The target was a DUF4258 domain-containing protein, or possibly one domain of it. Its site combined a helical surface, adjacent strands and nearby loops, and the binder was a 125-residue nanobody.

Target sequence: MAVLKKIHEFGKRNRIEFTHHARLRMYKRGISAEDIRECLLKGRIVESHPNDRPYPSYLLFLEDKYLYTVCAVAETKIYIITAYYP

Starting nanobody: QVQLVESGGGSVQAGGSLRLSCAASGQTSDIEGMGWFRQAPGKEREGVAALNTLTGSTYYADSVKGRFTVSLDNAKNTVYLQMNSLKPEDTALYYCAAAEQPFRPSLGPVPGAYWGQGTQVTVSA

The predicted pose of the binder on its target:
Amino acid sequence: MAVLKKIHEFGKRNRIEFTHHARLRMYKRGISAEDIRECLLKGRIVESHPNDRPYPSYLLFLEDKYLYTVCAVAETKIYIITAYYP
Amino acid sequence: QVQLVESGGGSVQAGGSLRLSCAASGQTSDIEGMGWFRQAPGKEREGVAALNTLTGSTYYADSVKGRFTVSLDNAKNTVYLQMNSLKPEDTALYYCAAAEQPFRPSLGPVPGAYWGQGTQVTVSA
């Protein structure tokens, strides 16, 4: 299964976990959890880091909102590591 | 405030190796990216290598891929640049940079990045 399909499925099923760091940075930057979910559902992968530990990590870009999301893709969920506007 | 202190620069012959260090101190908890830039006389500053401090993801300029390795020691808040197979064109003043969001060498850090004062690397033919 392509990684993007896996990310879309986790977004659809709301299998999303926000790290404490991500929540603080999202609050400071005015990014909502719904913005993140939209990025998972509609965004493009612009960086792939399949060898990152403990899980592969990806940078997604949602053009509509000019939003970047850094996520780590585990077996059963996605972790949101940070998010930011350029 | 974050302060960055570089070390490890010097002179070597082509084919040699050097390891640069950059120790970060101060309010480092907001830093999401760290990396290295360089500037040769008469040239624009260019990105060399960077890493995402949260995920460990690394980025390299094409001119250094396979020769340079960037790494982070979280316990010491120190980023390293291992430079192998050095060439005369690697001669430059090398700067450590840190930013409150991840960055790539080609795009540079965002405004408000912290910079070290630089350490000179000289590679003779």
């Amino acid at each position: 299964m392509a990684v993007l399909k896996k990310i879309h499925e986790f977004g659809k099923r709301n299998r999303i976990e926000f790290t404490h760091h991500a929540r603080l940075r999202m609050y400071k930057r005015g990014i909502s959890a719904e913005d993140i979910r939209e990025c998972l559902l509609k965004g493009r992968i612009v960086e792939s880091h399949p060898n990152d530990r403990p899980y592969p990590s990806y940078l997604l870009f949602l053009e509509d909102k000019y939003l970047y999301t850094v996520c780590a893709v585990a077996e059963t969920k996605i972790y949101i590591i940070t998010a930011y506007y350029p | 405030q974050v302060q960055l202190v570089e070390s490890g620069g010097g002179s070597v012959q082509a084919g040699g190796s050097l390891r640069l260090s950059c120790a970060a101190s101060g309010q480092t908890s907001d830093i999401e990216g760290m990396g290295w830039f360089r500037q040769a006389p008469g040239k624009e500053r260019e990105g060399v290598a960077a890493l995402n401090t949260l995920t460990g993801s690394t980025y390299y300029a094409d001119s250094v891929k396979g020769r340079f390795t960037v790494s982070l020691d979280n316990a010491k808040n120190t980023v390293y640049l291992q430079m192998n197979s050095l060439k005369p064109e690697d001669t430059a003043l090398y700067y450590c940079a840190a930013a409150e969001q991840p960055f790539r060498p080609s795009l540079g850090p965002v405004p408000g990045a912290y910079w070290g004062q630089g350490t000179q690397v000289t590679v003779s033919a």

Residues are numbered sequentially along each chain, without an antibody numbering scheme, and mutations always refer to the binder. All structures and binding changes described here were computed, and none was measured at the bench.

In the starting model, CDR1 residues D30 and E32 and CDR3 residue E100 faced the target's basic helical patch of R25, K28 and R29. CDR2 reached from target H21, I81 and T82 across to H49 and D52. Further along CDR3, Q101 and P102 lay against target Y84, and R104 paired with target E47. This design was the first lead, and each variant was built on and compared with the current lead.

D30N+R104G was predicted to be strongly deleterious. D30 had formed salt bridges with target R25 and K28, and R104 with target E47. The variant removed both charges and could not be placed on the target with confidence. Lost charge pairing was a plausible cause, although the two mutations could not be separated.

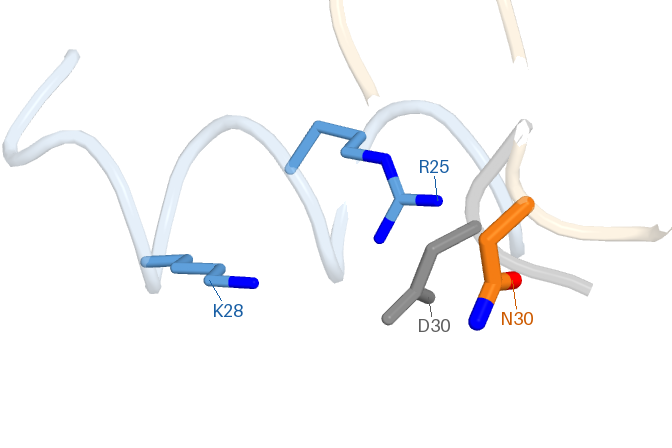
D30N is shown near target R25 and K28, with the old side chain in gray, the new one in orange and target residues in blue. Here and below, any dashes link polar atoms that lie close in one sampled model; some don't hold up in repeat predictions, and the text doesn't count them.

With S57N alone, computed binding went down sharply. The binder's serine in CDR2 had rested against target H49 and hydrogen-bonded to target D52 and the target's own S57. No reliable binding mode emerged for asparagine, whose larger amide may not have fitted that arrangement in the starting background.

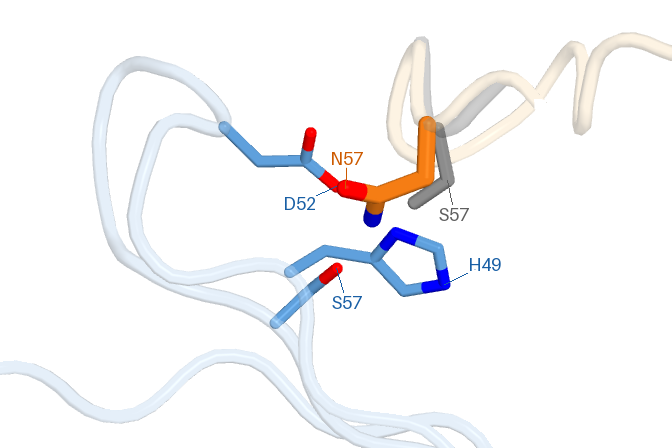
S57N is shown near target H49, D52 and S57, with the variant laid onto the earlier design's pose.

Y59N+E100D+Q101Y was far inferior by the score. Y59 had contacted target E47 and H49, E100 had engaged R25 and R29, and Q101 had lain against Y84. Shortening the first two side chains and enlarging the third changed several parts of the interface at once, and the resulting model was too uncertain to show which mattered.

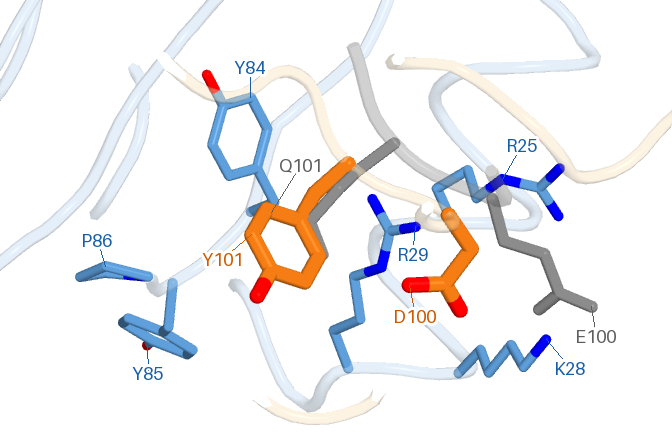
E100D and Q101Y are shown with target R25, R29 and Y84.

The pair L54Y+E100D was predicted to be very harmful. L54 had sat among target H21, I81 and T82, where a rigid phenol ring might have been too bulky. That remained an inference, since the complex was not confidently modelled and the acid facing target R25 had been shortened too.

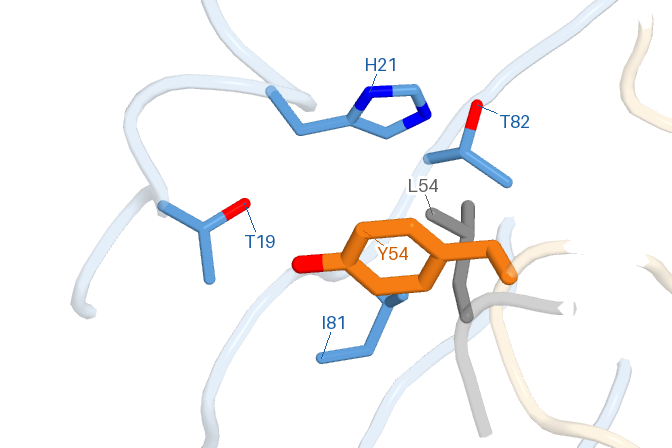
L54Y is shown among target T19, H21, I81 and T82.

Computed binding also fell steeply for L54I+T55G. Isoleucine kept position 54 hydrophobic, whereas glycine removed the threonine side chain that had touched target S57 and I81. Glycine could also have loosened CDR2, but there was no dependable structure in which to check this.

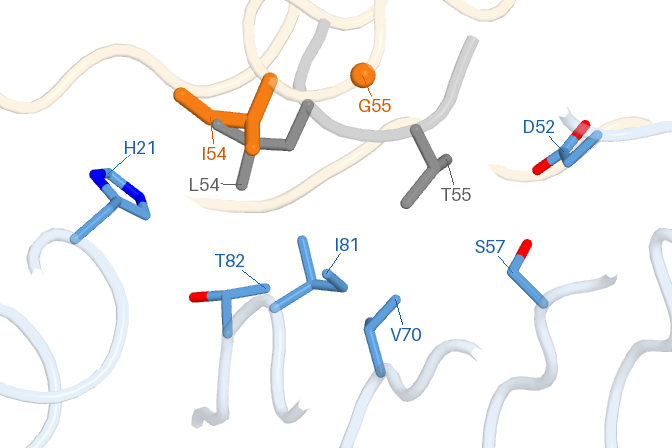
L54I and T55G are shown near target H21, S57, I81 and T82.

E100D+Q101R was predicted to be beneficial and became the current lead. D100 preserved the glutamate's backbone hydrogen bonds with target R25 and R29 and its salt bridge with R25. R101 still lay against target Y84 and added a hydrogen bond to the backbone of Y85. Arginine suits such a position because its long stem can follow an aromatic ring while its tip donates hydrogen bonds. The new bond offered a likely explanation, though neither mutation was tested alone. The result also showed that D100, present in two poor variants, was acceptable in other company.

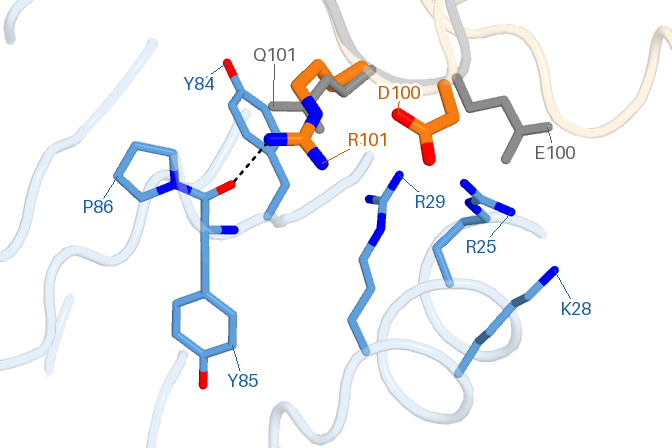
Q101R and E100D are shown with target R25, R29, Y84 and Y85.

E32D+S57A scored far below the new lead. E32 had been a hub, hydrogen-bonding to target H21 and T82 while forming salt bridges with R25 and R29. Aspartate shortened its reach, and alanine removed the hydroxyl that CDR2 had offered to target D52. Either could have contributed, as the prediction settled on no trustworthy complex.

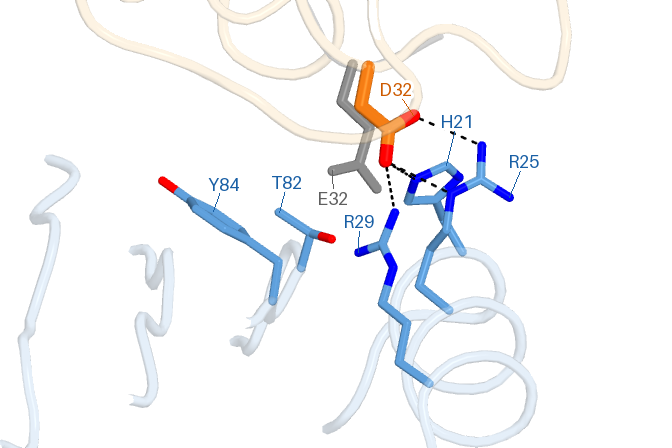
E32D is shown with target H21, R25, R29 and T82.

For E32D+R101N, the predicted effect was strongly deleterious. D32 kept the hydrogen bonds to target H21 and T82 and the salt bridge with R25, but lost R29 and the close packing of the glutamate. N101 stayed against target Y84 without bonding to Y85. Binder D30 also lost its salt bridges, although it and S29 gained backbone hydrogen bonds with target R25. Both shorter side chains appeared to cover less of the site despite their similar polarity.

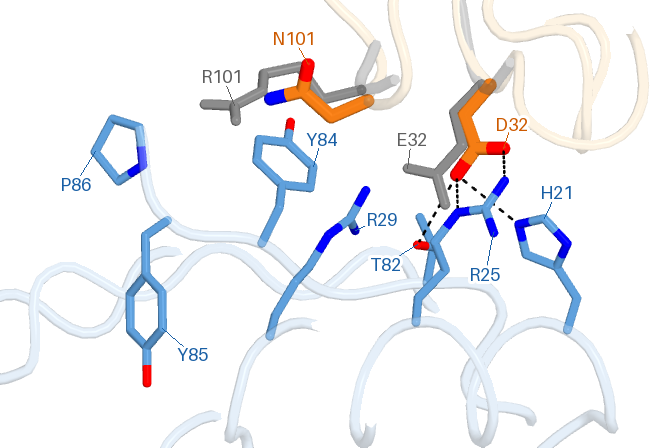
E32D and R101N are shown with target H21, R25, R29, T82, Y84 and Y85.

L54V+T55I sent computed binding down by a wide margin. Both original residues had touched target I81. Valine reduced the bulk at position 54, while isoleucine replaced the small, polar threonine with a larger hydrocarbon. The placement was uncertain, but hydrophobic character alone did not seem sufficient for this patch.

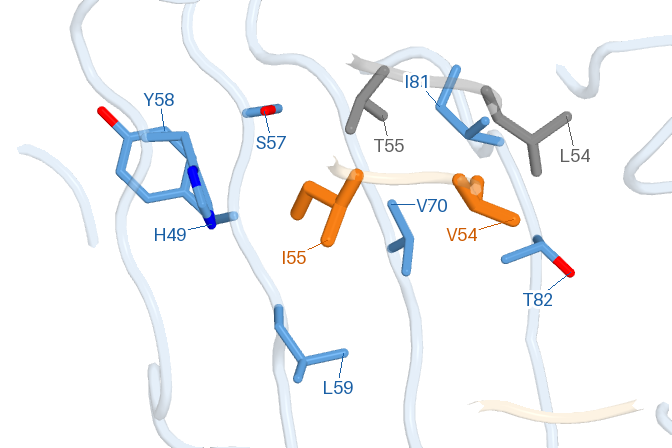
T55I and L54V are shown near target S57, V70, I81 and T82.

T55G+R104V was predicted to be severely harmful and yielded no credible binding mode. It removed the threonine beside target I81 together with the arginine that paired with target E47. Each position had now been changed in several poor variants, though never on its own.

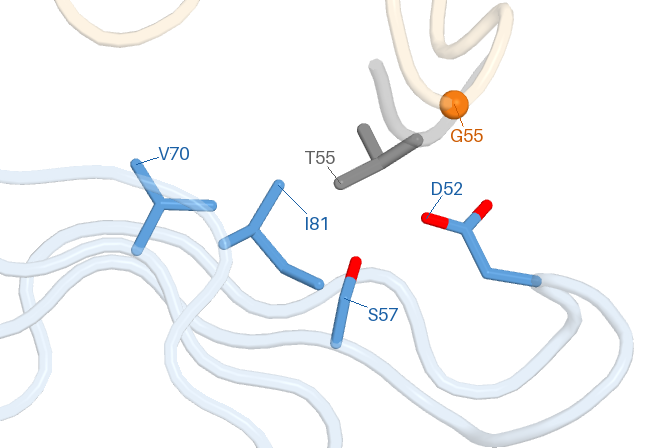
T55G is shown near target D52, S57, V70 and I81.

The single mutation P105K was superior by the score and was carried forward. Proline at this CDR3 position had made no consistent contact. Lysine lay against target E47 and formed a backbone hydrogen bond with it. Neighbouring R104 gained contact with target L59 and a hydrogen bond to Y68, while binder Y59 no longer rested against E47. No salt bridge appeared for the lysine, so the benefit may have come from replacing proline, which restricts the backbone and lacks an amide hydrogen, as much as from adding charge.

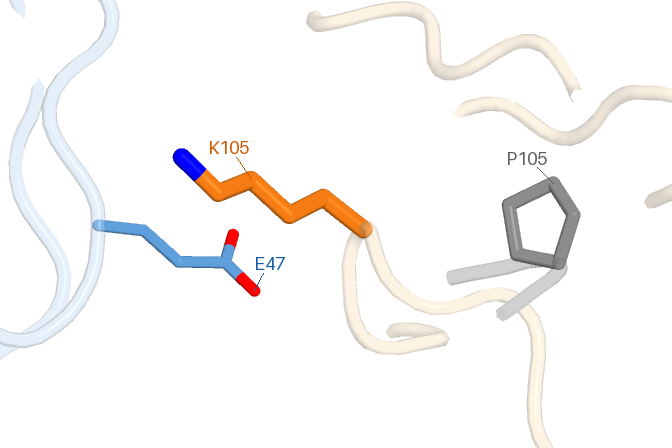
P105K is shown beside target E47, with the old binder laid onto the new pose.

S57T+D100Q+R104F was markedly inferior to that lead by the score. It added a branch to the serine beside target H49 and D52, neutralized the acid near R25 and R29, and replaced the arginine engaging E47, L59 and Y68. Phenylalanine could offer a nonpolar surface but neither the salt bridge nor the side-chain hydrogen bond. The model was too uncertain to apportion the loss.

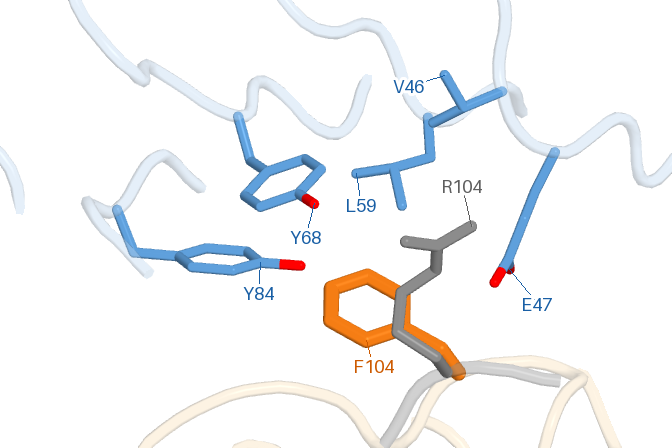
R104F is shown near target E47, L59 and Y68, with the variant laid onto the earlier design's pose.

L54I+S57N+S106G was predicted to be helpful, and all three mutations entered the current lead. I54 retained the leucine's contacts with target H21, I81 and T82. N57 gave up the serine's contact with H49 and hydrogen bond to D52, instead lying against D52 and bonding to the backbone of R53. G106 only grazed target E47 and H49, where serine had made no lasting contact.

Elsewhere, binder Y59 gained packing and a hydrogen bond with target D52, and S29 gained a backbone hydrogen bond with R25. In exchange, D100 lost its bond with target R25, P102 left Y84, and R104 lost its bond to Y68. S57N had been strongly deleterious alone in the starting design, so its effect evidently depended on the surrounding sequence. The gain could be assigned only to the combination.

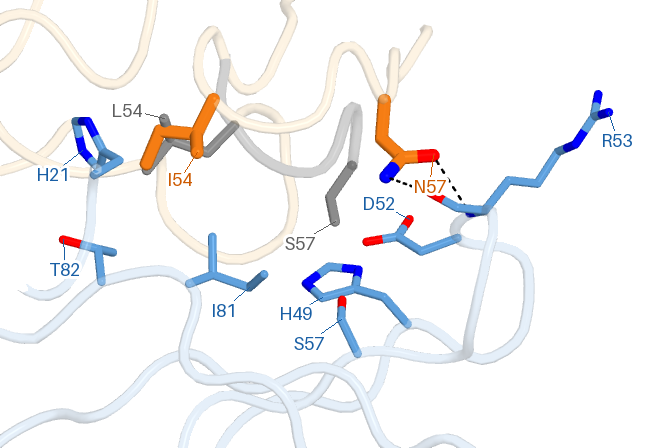
L54I and S57N are shown with target H21, H49, D52, R53, I81 and T82.

Computed binding dropped heavily with S29R+N57D+Y59H, and the complex could not be modelled reliably. Arginine brought positive charge to a position that had bonded with target R25, and aspartate brought negative charge beside target D52. Histidine shortened the residue that had hydrogen-bonded to D52. Repulsion between like charges was a reasonable suspect at the first two positions.

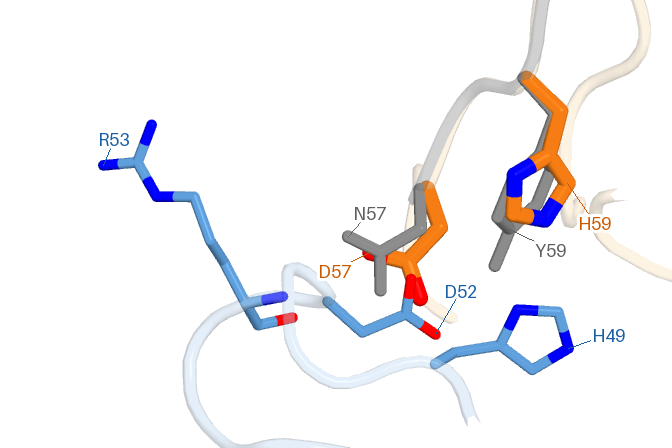
N57D and Y59H are shown near target H49, D52 and R53, with the variant laid onto the earlier design's pose.

Y59A+F103Y was predicted to be highly deleterious. Alanine lost the tyrosine's contacts with target H49 and D52, and Y103 made no regular contact where phenylalanine had brushed E47. N57 picked up interactions with H49 and D52, and R101 bonded to the backbone of target P86, but I54 left T82, T55 left I81, and S29 lost its bond with R25. Removal of the ring at position 59 seemed the likelier cause, given how little F103 had touched.

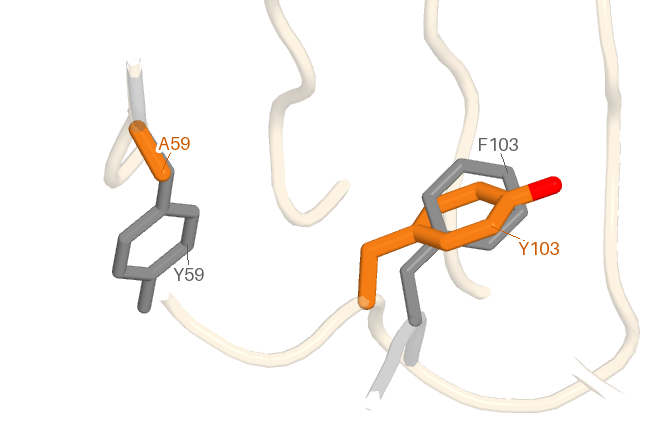
Y59A and F103Y are shown with the old binder laid onto the new pose and no target residue close enough to be drawn.

By the score, I54V+R101G was greatly inferior. Valine trimmed the side chain lying among target H21, I81 and T82, and glycine removed the one that had reached Y84 and Y85. No convincing complex was obtained, consistent with weakened packing at either or both places.

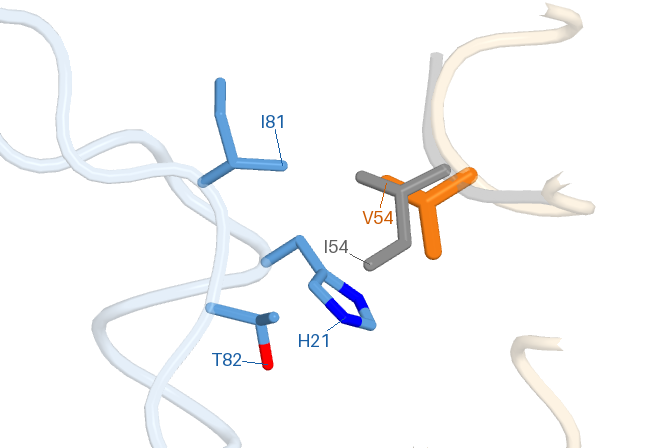
I54V is shown with target H21, I81 and T82.

I54Y+R101E+G106S produced a large fall in computed binding. Y54 touched target H21 but no longer I81 or T82, suggesting that the ring fitted less well than isoleucine. E101 stayed against target Y84 but lost the bond to the Y85 backbone, as expected of a carboxylate that cannot donate one. S106 just skimmed E47. Binder N57 switched its hydrogen bond from target R53 to D52, Y59 lost D52, and P102 returned to Y84.

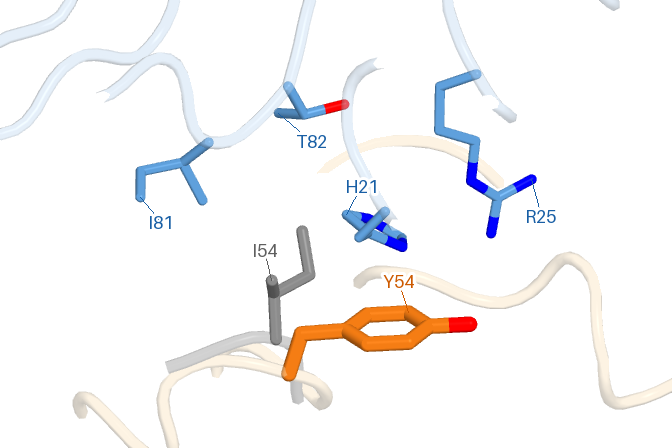
I54Y is shown with target H21, R25, I81 and T82.

S29W+E32T+G106T was predicted to do considerable harm. W29 kept the backbone bond with target R25 and added contact with K28, while T106 made only a glancing contact with E47. T32 still touched R25 but lost the glutamate's interactions with H21, T82 and R29. Binder D30 and D100 formed salt bridges with R29 instead, and K105 bonded to the backbone of target S48, but I54 drew away from T82 and Y59 from D52. The new contacts apparently could not replace the network around E32.

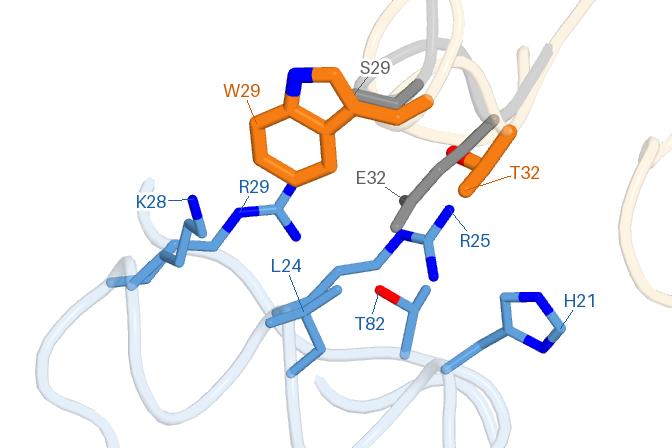
E32T and S29W are shown with target H21, R25, K28, R29 and T82.

With F103N+K105Y, computed binding went down substantially. N103 brushed target E47 much as phenylalanine had, and Y105 preserved the lysine's backbone bond and contact with E47 while adding H49. These contacts did not explain the decline. Loss of positive charge near E47, or of a role for F103 in shaping the loop, remained possible.

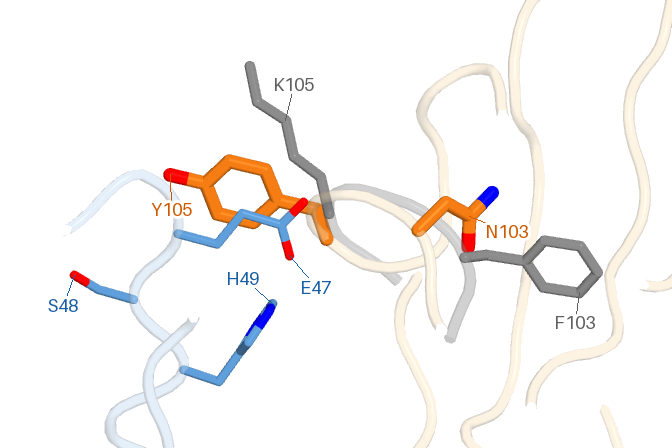
K105Y and F103N are shown near target E47, S48 and H49.

The best design overall carried L54I+S57N+E100D+Q101R+P105K+S106G. It was predicted to bind far better than the starting nanobody, and its interface was modelled with confidence.

Final nanobody: QVQLVESGGGSVQAGGSLRLSCAASGQTSDIEGMGWFRQAPGKEREGVAALNTITGNTYYADSVKGRFTVSLDNAKNTVYLQMNSLKPEDTALYYCAAADRPFRKGLGPVPGAYWGQGTQVTVSA

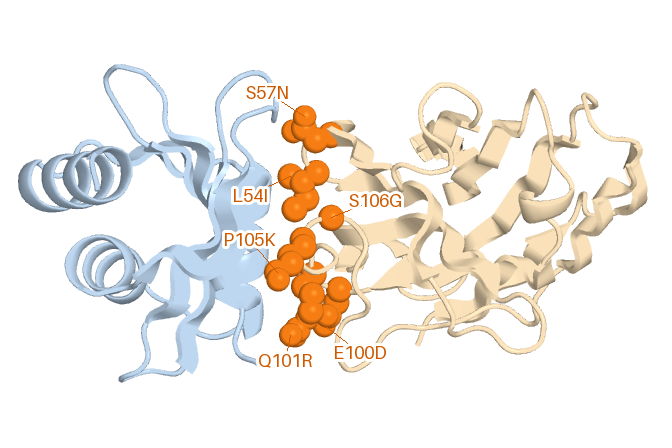
The whole final complex is shown with the target in pale blue, the binder in pale orange and the side chains that differ from the start as orange spheres.

Taken together, the predictions favored acidic residues facing the target's basic helix: D30 toward R25 and K28, D100 near R29, and a full-length glutamate at position 32 linking H21, T82 and R29. Beside target H21, I81 and T82, they favored isoleucine or leucine at position 54, followed by threonine at 55. Around target H49, D52 and R53, the preferred residues were Y59 and N57, the latter only in the later background that included I54 and G106. In CDR3, they favored R101 along target Y84 and the Y85 backbone, with R104 and K105 at target E47.

The changes to avoid, by these predictions, were shortening E32, placing valine or tyrosine at 54, replacing T55 with glycine or isoleucine, losing the tyrosine at 59, stripping the basic side chains from CDR3, and setting like charges against target R25 or D52. Most of those changes were tested only in combination, so the evidence supported this overall pattern of charge and fit more firmly than any single substitution.